Designing a minibinder against a Flexivirga oxidoreductase

The target was an oxidoreductase from Flexivirga, or possibly one domain of it. Its site spanned helices, strands and loops, with a mix of nonpolar, polar and charged side chains.

Target sequence: MDGRVLRTVFGEFATGVTIITCTREDGTPHGATVTAFMPLSLEPPLLQVALTRSSKACTYLRGAAFTVNILASDQLDLAMHFAGCPMDRDPEWDEGPAGPILCGSAASIPCEPWADHDGGDHIVFTGRILDAAVRDVDPLLFYRSSFHGIGDDRAATKWTGFQDDSLSGWFDADTRFTAITPQSVAATPGI

Starting binder, 64 residues: MELGYDPKTLDEEETEYMAEIFAKAFKLEGDPEKTKRFLELAGKKNGKEFADLIERIYLELLSQ

In silico complex, binder last:
Amino acid sequence: MDGRVLRTVFGEFATGVTIITCTREDGTPHGATVTAFMPLSLEPPLLQVALTRSSKACTYLRGAAFTVNILASDQLDLAMHFAGCPMDRDPEWDEGPAGPILCGSAASIPCEPWADHDGGDHIVFTGRILDAAVRDVDPLLFYRSSFHGIGDDRAATKWTGFQDDSLSGWFDADTRFTAITPQSVAATPGI
Amino acid sequence: MELGYDPKTLDEEETEYMAEIFAKAFKLEGDPEKTKRFLELAGKKNGKEFADLIERIYLELLSQ
């Protein structure tokens, strides 16, 4: 099967974007842009990431601590930087229990090494989660070889088939009623 | 999968895939001066041939 066909098919699965960070042999921080991230287990707390066998990050992660940095929507430059398209500034680093952390991420997940597994042209690294931190920011998404922001909430939607009707449209078991848009009346607080 | 360009890679398909990702990102950003700077830095880091490939795809995307 052609790799372009597989990338097209895999591209239908929207993901977040991560930077996997670790310490190089010389003690300096290293990062790699990864979409192959999987939360794995709550007890014990485990995750997985997959890295290309030929990459520097794959070499550094063998038996080593690392951090999963789930990127925020305003971190496209960092995603590109660690993927080989350098930005015109240095990354902002912090220190965590598993080494370097990127500042400003939506989440930071420091890990100790748990296992690694053959993944064909990748290695799958399982990490034991040491800690987790989140920020209240929107994530960066990846879909069909392109970066996106998160869209509007898909909250429970009233069935509103013909909205210019004085009655709300169709209903289902989860339907919440939304007032029809009345002209010239003040919005009702707390609907 | 890991997203990354390594200039020591001989795989043409992977090179084209990464270049397309970057070109789409530049179109999304819609900032020609930022794009020019990124291409300059990518050329210095990863070679002019790679930067030229990104730019060609980017210009094609703009013409559509």

Nothing was measured here: all structures and outcomes came from computational prediction. Each variant was built on the current lead, initially the starting binder, and compared with it. Edits always refer to the binder, and the residues they touched belong to the target.

Asp6Tyr+Asn46Gly changed an aspartate that grazed target Ser54 and an asparagine that hydrogen-bonded to the backbone of target Gly84. Adding the pair was predicted to weaken binding. Tyr6 only brushed target Ser55, and Gly46 made no lasting contact, so the lost hydrogen bond may have gone uncompensated.

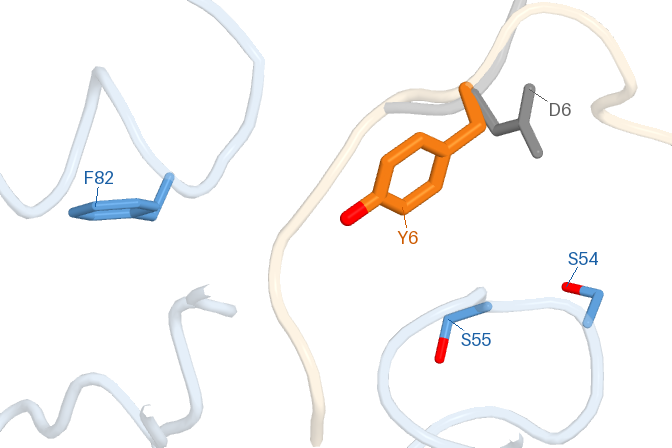
Asp6Tyr near target Ser54, Ser55 and Phe82, with the old side chain gray, the new one orange and target residues blue. Dashes in these pictures mark polar contacts in a single prediction; the discussion ignores those that don't recur across predictions.

In Glu2Leu+Phe22Tyr+Lys45Ile, Glu2 had rested against target Val34, Leu51 and Thr52, hydrogen-bonding to Ser55 and the Thr52 backbone. Phe22 had covered target Met80 and Ala83 through Cys85, and Lys45 had touched Pro86. When these edits were introduced, predicted binding declined sharply. The variant could not be placed reliably, so any explanation is tentative, but leucine cannot supply glutamate's side-chain hydrogen bonds.

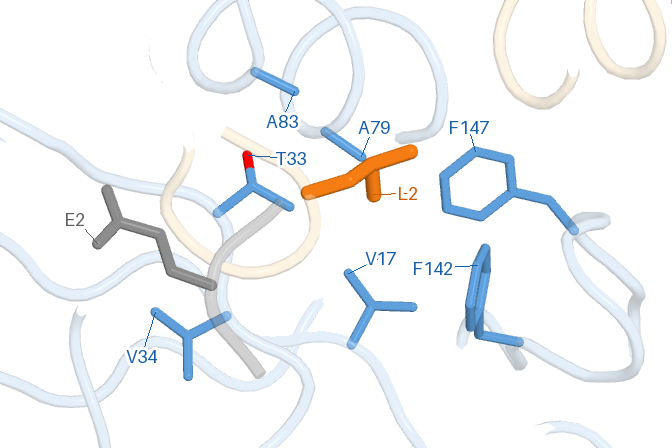
Glu2Leu, overlaid on the earlier design's pose, with target Thr33, Val34, Ala83 and Phe142.

Glu14Leu+Ala25Gln replaced a glutamate at the edge of target Arg7 and an alanine against Met80. Against the target, this variant was predicted to perform far worse than the current lead. Gln25 reached target Leu76 as well, but binder Lys24 lost its hydrogen bond to the Arg144 backbone, and Leu14 had no stable partner. A longer, polar residue may have fitted poorly on that greasy surface.

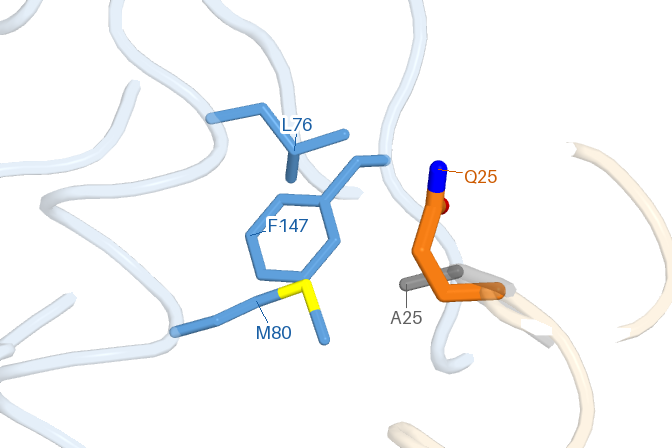
Ala25Gln with target Leu76, Met80 and Phe147.

Gly4Ile+Leu41Lys+Phe50Asp altered Leu41, which lay against target Pro86 and Asp88, while Gly4 and Phe50 only skimmed Ala83 and Gly84, respectively. These edits were expected to make binding much weaker. No dependable pose emerged. Swapping two hydrophobic helix residues for charged ones could have destabilized the binder itself.

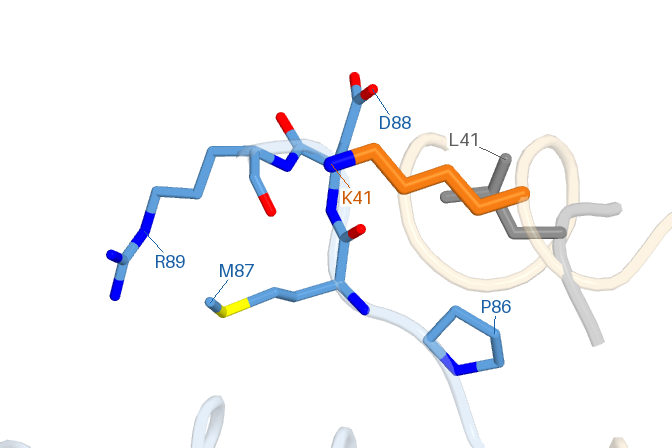
Leu41Lys, overlaid on the earlier design's pose, with target Pro86, Met87, Asp88 and Arg89.

Next came Leu3Tyr+Phe26Tyr+Lys34Leu. Leu3 had paired backbones with target Thr33 and nestled against Thr33, Thr35 and Phe142. Phe26 had contacted target Met80 and Cys85, and Lys34 had formed a salt bridge with Asp77. With the edits in place, modelled binding declined. Tyr3 gained a hydrogen bond to target Thr35, but Tyr26 lost Met80 and the salt bridge disappeared, which plausibly outweighed the gain.

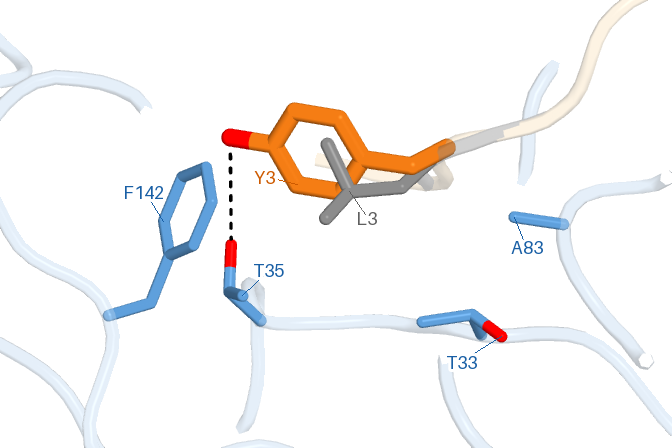
Leu3Tyr with target Thr33, Thr35, Ala83 and Phe142.

Thr9Val+Phe38Tyr changed a threonine with no regular partner and a phenylalanine lying across target Asp77, Met80 and Cys85 through Met87. This variant was predicted to outperform the current lead, and it took over that role. Val9 settled against target Ser54, while Tyr38 hydrogen-bonded to Asp77, Asp88 and Arg89. A hydroxyl probably suited this charged patch better than a bare ring, though either edit could have contributed.

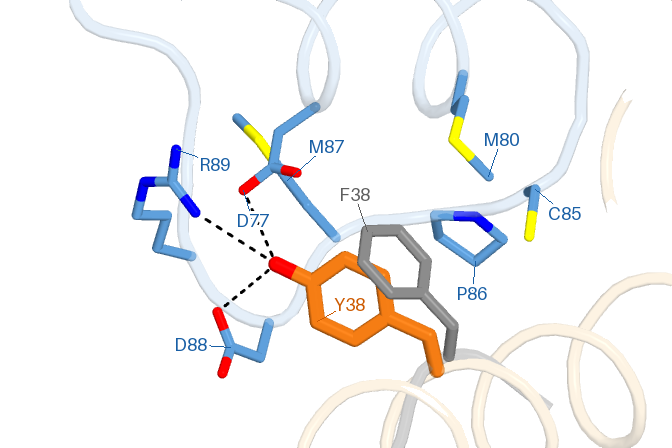
Phe38Tyr among target Asp77, Met87, Asp88 and Arg89.

Glu2Gln+Ile21Asp involved the glutamate bonded to target Thr52 and Ser55, and an isoleucine tucked against Phe142, Ser145 and Phe147. Adding them was predicted to weaken binding greatly. The pose was too uncertain to read, but placing a charge against two aromatic rings would likely be costly.

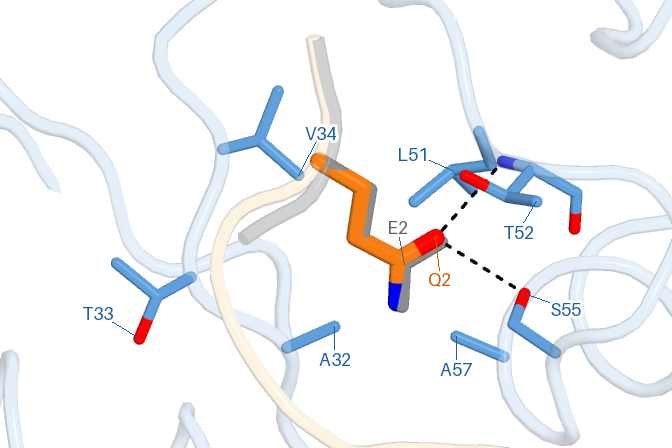
Glu2Gln with target Val34, Leu51, Thr52 and Ser55.

Glu2Ser+Phe22Trp+Glu29Gln revisited Glu2, by target Thr52 and Ser55, and Phe22, on the Met80 patch. Glu29 had touched target Leu76 while sitting near the similarly charged Asp77. When the edits went in, computed binding fell. Gln29 hydrogen-bonded to target Asp77 and Trp22 traded Gly84 for Phe147, but Ser2 kept only the bond to the Thr52 backbone. Serine was perhaps too short to fill that space.

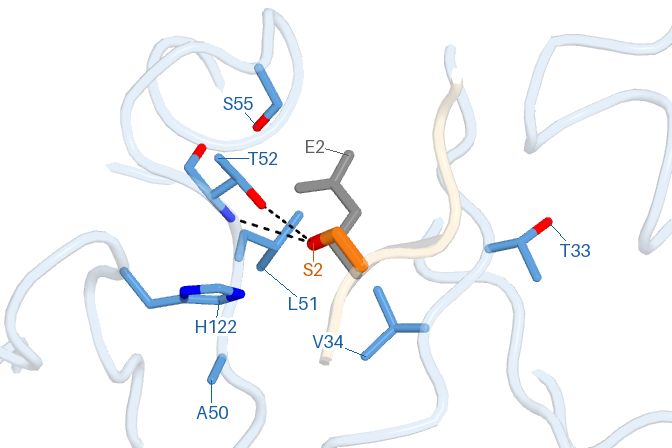
Glu2Ser with target Val34, Leu51, Thr52 and Ser55.

In Glu13Gln+Leu41Met, Glu13 had formed a salt bridge with target Arg7, touched Arg4 and sat near Asp2, while Leu41 had met Pro86 and Asp88. The variant performed worse than the current lead in the prediction. Gln13 hydrogen-bonded to target Asp2 but gave up the salt bridge, and binder Met41 and Tyr38 lost, respectively, a contact and a hydrogen bond with Asp88. Relieving the repulsion apparently did not repay those losses.

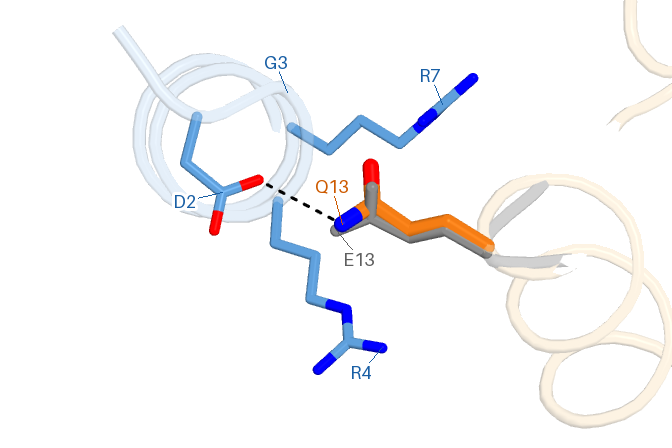
Glu13Gln with target Asp2, Arg4 and Arg7.

Gly4Asn+Leu10Ser+Glu29Met replaced the glycine skimming target Ala83, a leucine with no consistent contact, and the glutamate beside Leu76 and Asp77. Adding these was expected to tighten binding, and the variant became the current lead. Met29 lay against target Leu76 and Met80, Asn4 lightly touched Ser55, Phe82 and Ala83, and Ser10 remained unengaged. Exchanging a repelled charge for nonpolar contact is a plausible explanation, although Glu29Met was never tried alone.

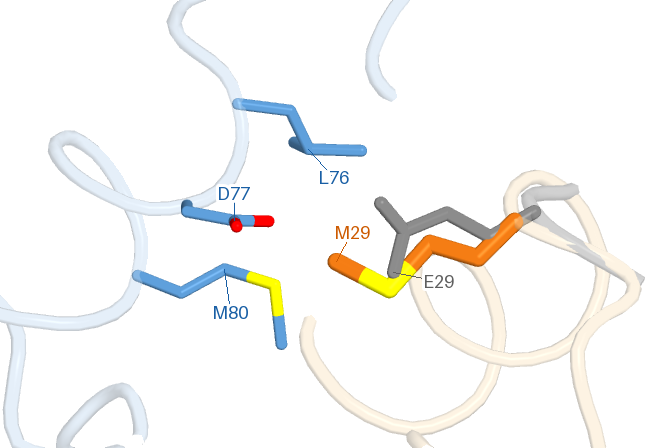
Glu29Met with target Leu76, Asp77 and Met80.

Leu3His+Lys34Gln+Phe50Ser changed the leucine against target Thr33, Thr35 and Phe142, the lysine paired with Asp77, and the phenylalanine grazing Gly84. Once they were introduced, predicted binding dropped steeply. His3 hydrogen-bonded to target Thr35, but Gln34 and Ser50 held no contacts, and binder Tyr38 lost its bonds to Asp77 and Asp88. The polar network there seemed to unravel, and losing Phe50 may also have loosened the fold.

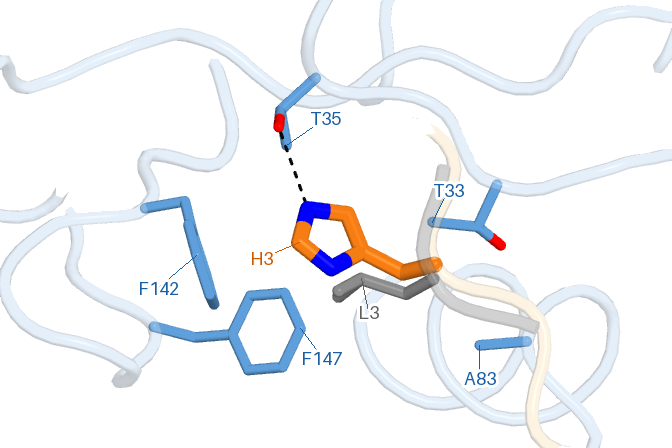
Leu3His with target Thr33, Thr35, Phe142 and Phe147.

Leu3Gln+Lys24Arg+Tyr38His altered that same leucine, a lysine touching target Ser146 and bonded to the Arg144 backbone, and the tyrosine bridging Asp77 and Asp88. This variant was modelled as performing worse than the current lead. Gln3 bonded to target Thr35 but no longer packed against either threonine, and Arg24 lost Ser146. His38 kept target Asp77 and bonded to the Cys85 and Pro86 backbone, but was perhaps too short to reach Asp88.

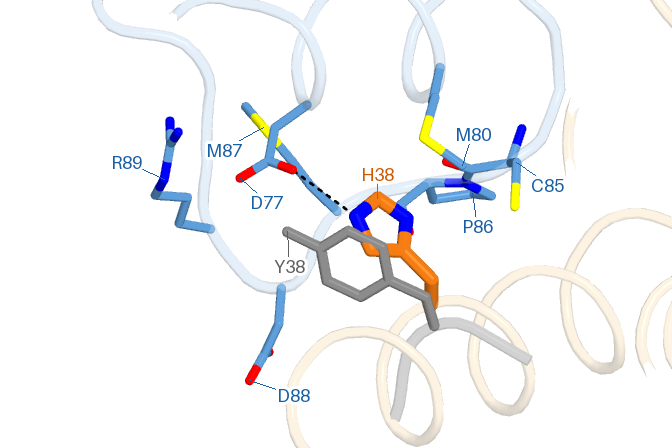
Tyr38His with target Asp77, Cys85, Pro86 and Asp88.

Ile21Arg+Phe22Trp changed neighbors that had covered target Phe142, Ser145 and Phe147, and the Met80 patch, respectively. Adding both was predicted to make binding much weaker. Arg21 bonded to the backbone of target Ser145 but left Phe147, and Trp22 lost Gly84. The bulkier pair may have shifted the binder, since its Met1 and Glu2 also lost target His122.

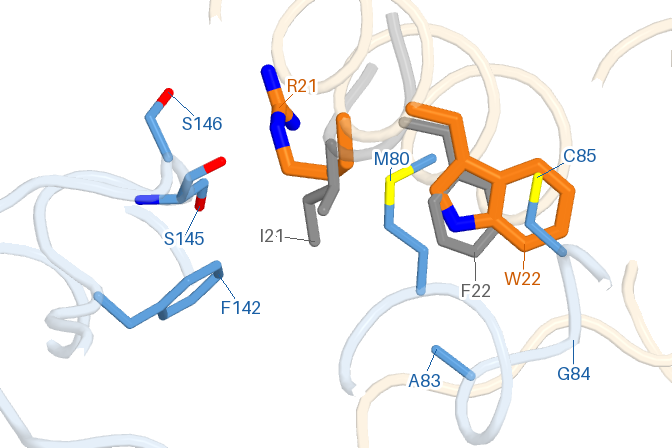
Ile21Arg+Phe22Trp with target Met80, Ala83, Gly84, Phe142 and Ser145.

Glu2Asp+Glu13Gln+Glu14Leu replaced three glutamates: the first by target Val34, Leu51, Thr52, Ser55 and His122, the second paired with Arg7, and the third barely reaching Arg7. When they were swapped, predicted binding declined. Binder Asp2 bonded to target Thr52 and His122 but lost Val34 and Ser55. Gln13 again lacked the salt bridge, and Leu14 stayed marginal. Shorter reach and the missing charge pair probably both mattered.

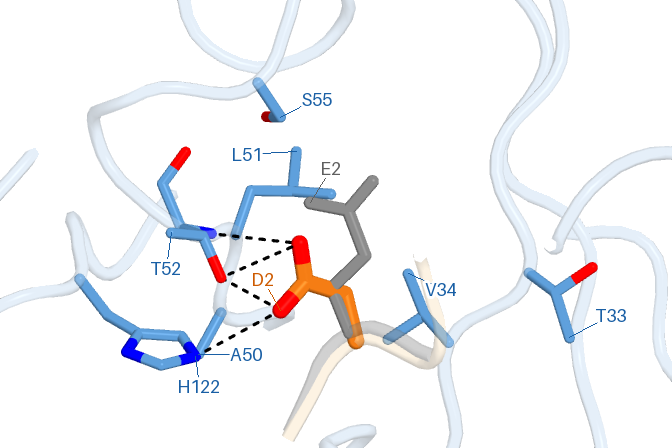
Glu2Asp with target Val34, Thr52, Ser55 and His122.

Glu2Arg+Ala25Phe changed the same Glu2 and the alanine now enclosed by target Leu76, Met80 and Phe147. The variant was predicted to perform far worse than the current lead. Arg2 kept target Thr52 and Ser55 but lost Val34, Leu51 and His122, while Phe25 lost Phe147. As with glutamine, a larger residue at position 25 may have crowded the interface.

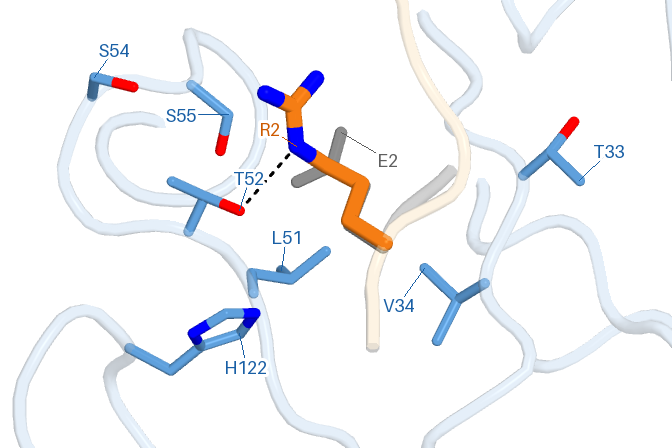
Glu2Arg with target Val34, Leu51, Thr52, Ser55 and His122.

The best design overall carried Gly4Asn+Thr9Val+Leu10Ser+Glu29Met+Phe38Tyr. It had a confidently modelled interface and was predicted to bind far better than the starting binder.

Final sequence: MELNYDPKVSDEEETEYMAEIFAKAFKLMGDPEKTKRYLELAGKKNGKEFADLIERIYLELLSQ

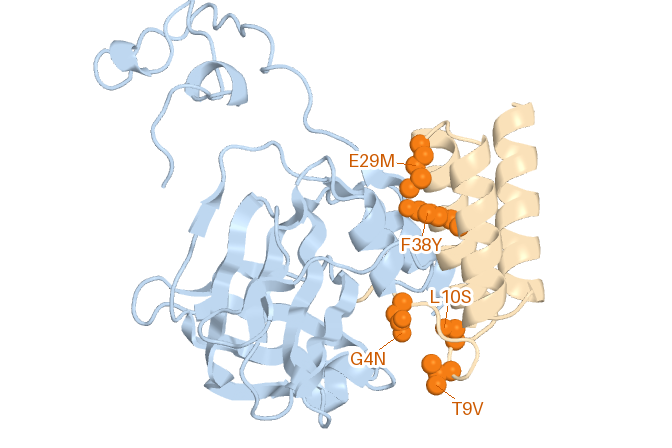
The final complex, with the target pale blue, the binder pale orange and side chains that differ from the start as orange spheres.

Because edits always came in groups, the lessons for single positions are inferences. The predictions favored a binder N-terminus paired with the backbone of target Thr33 and Thr35, with Glu2 reaching Thr52 and Ser55 and Leu3 against Phe142. Over target Leu76, Met80, Phe142 and Phe147, they favored a nonpolar face of binder Ile21, Phe22, Phe26 and Met29 around a small Ala25. At the polar edges, they favored binder Glu13 opposite target Arg7, Lys34 opposite Asp77, Tyr38 bridging Asp77 and Asp88, and Asn46 bonded to Gly84. The changes to avoid, by these predictions, were charge at binder position 21, extra bulk at 22 or 25, broken salt bridges, and replacement of Glu2, Leu3, Leu41 or Phe50.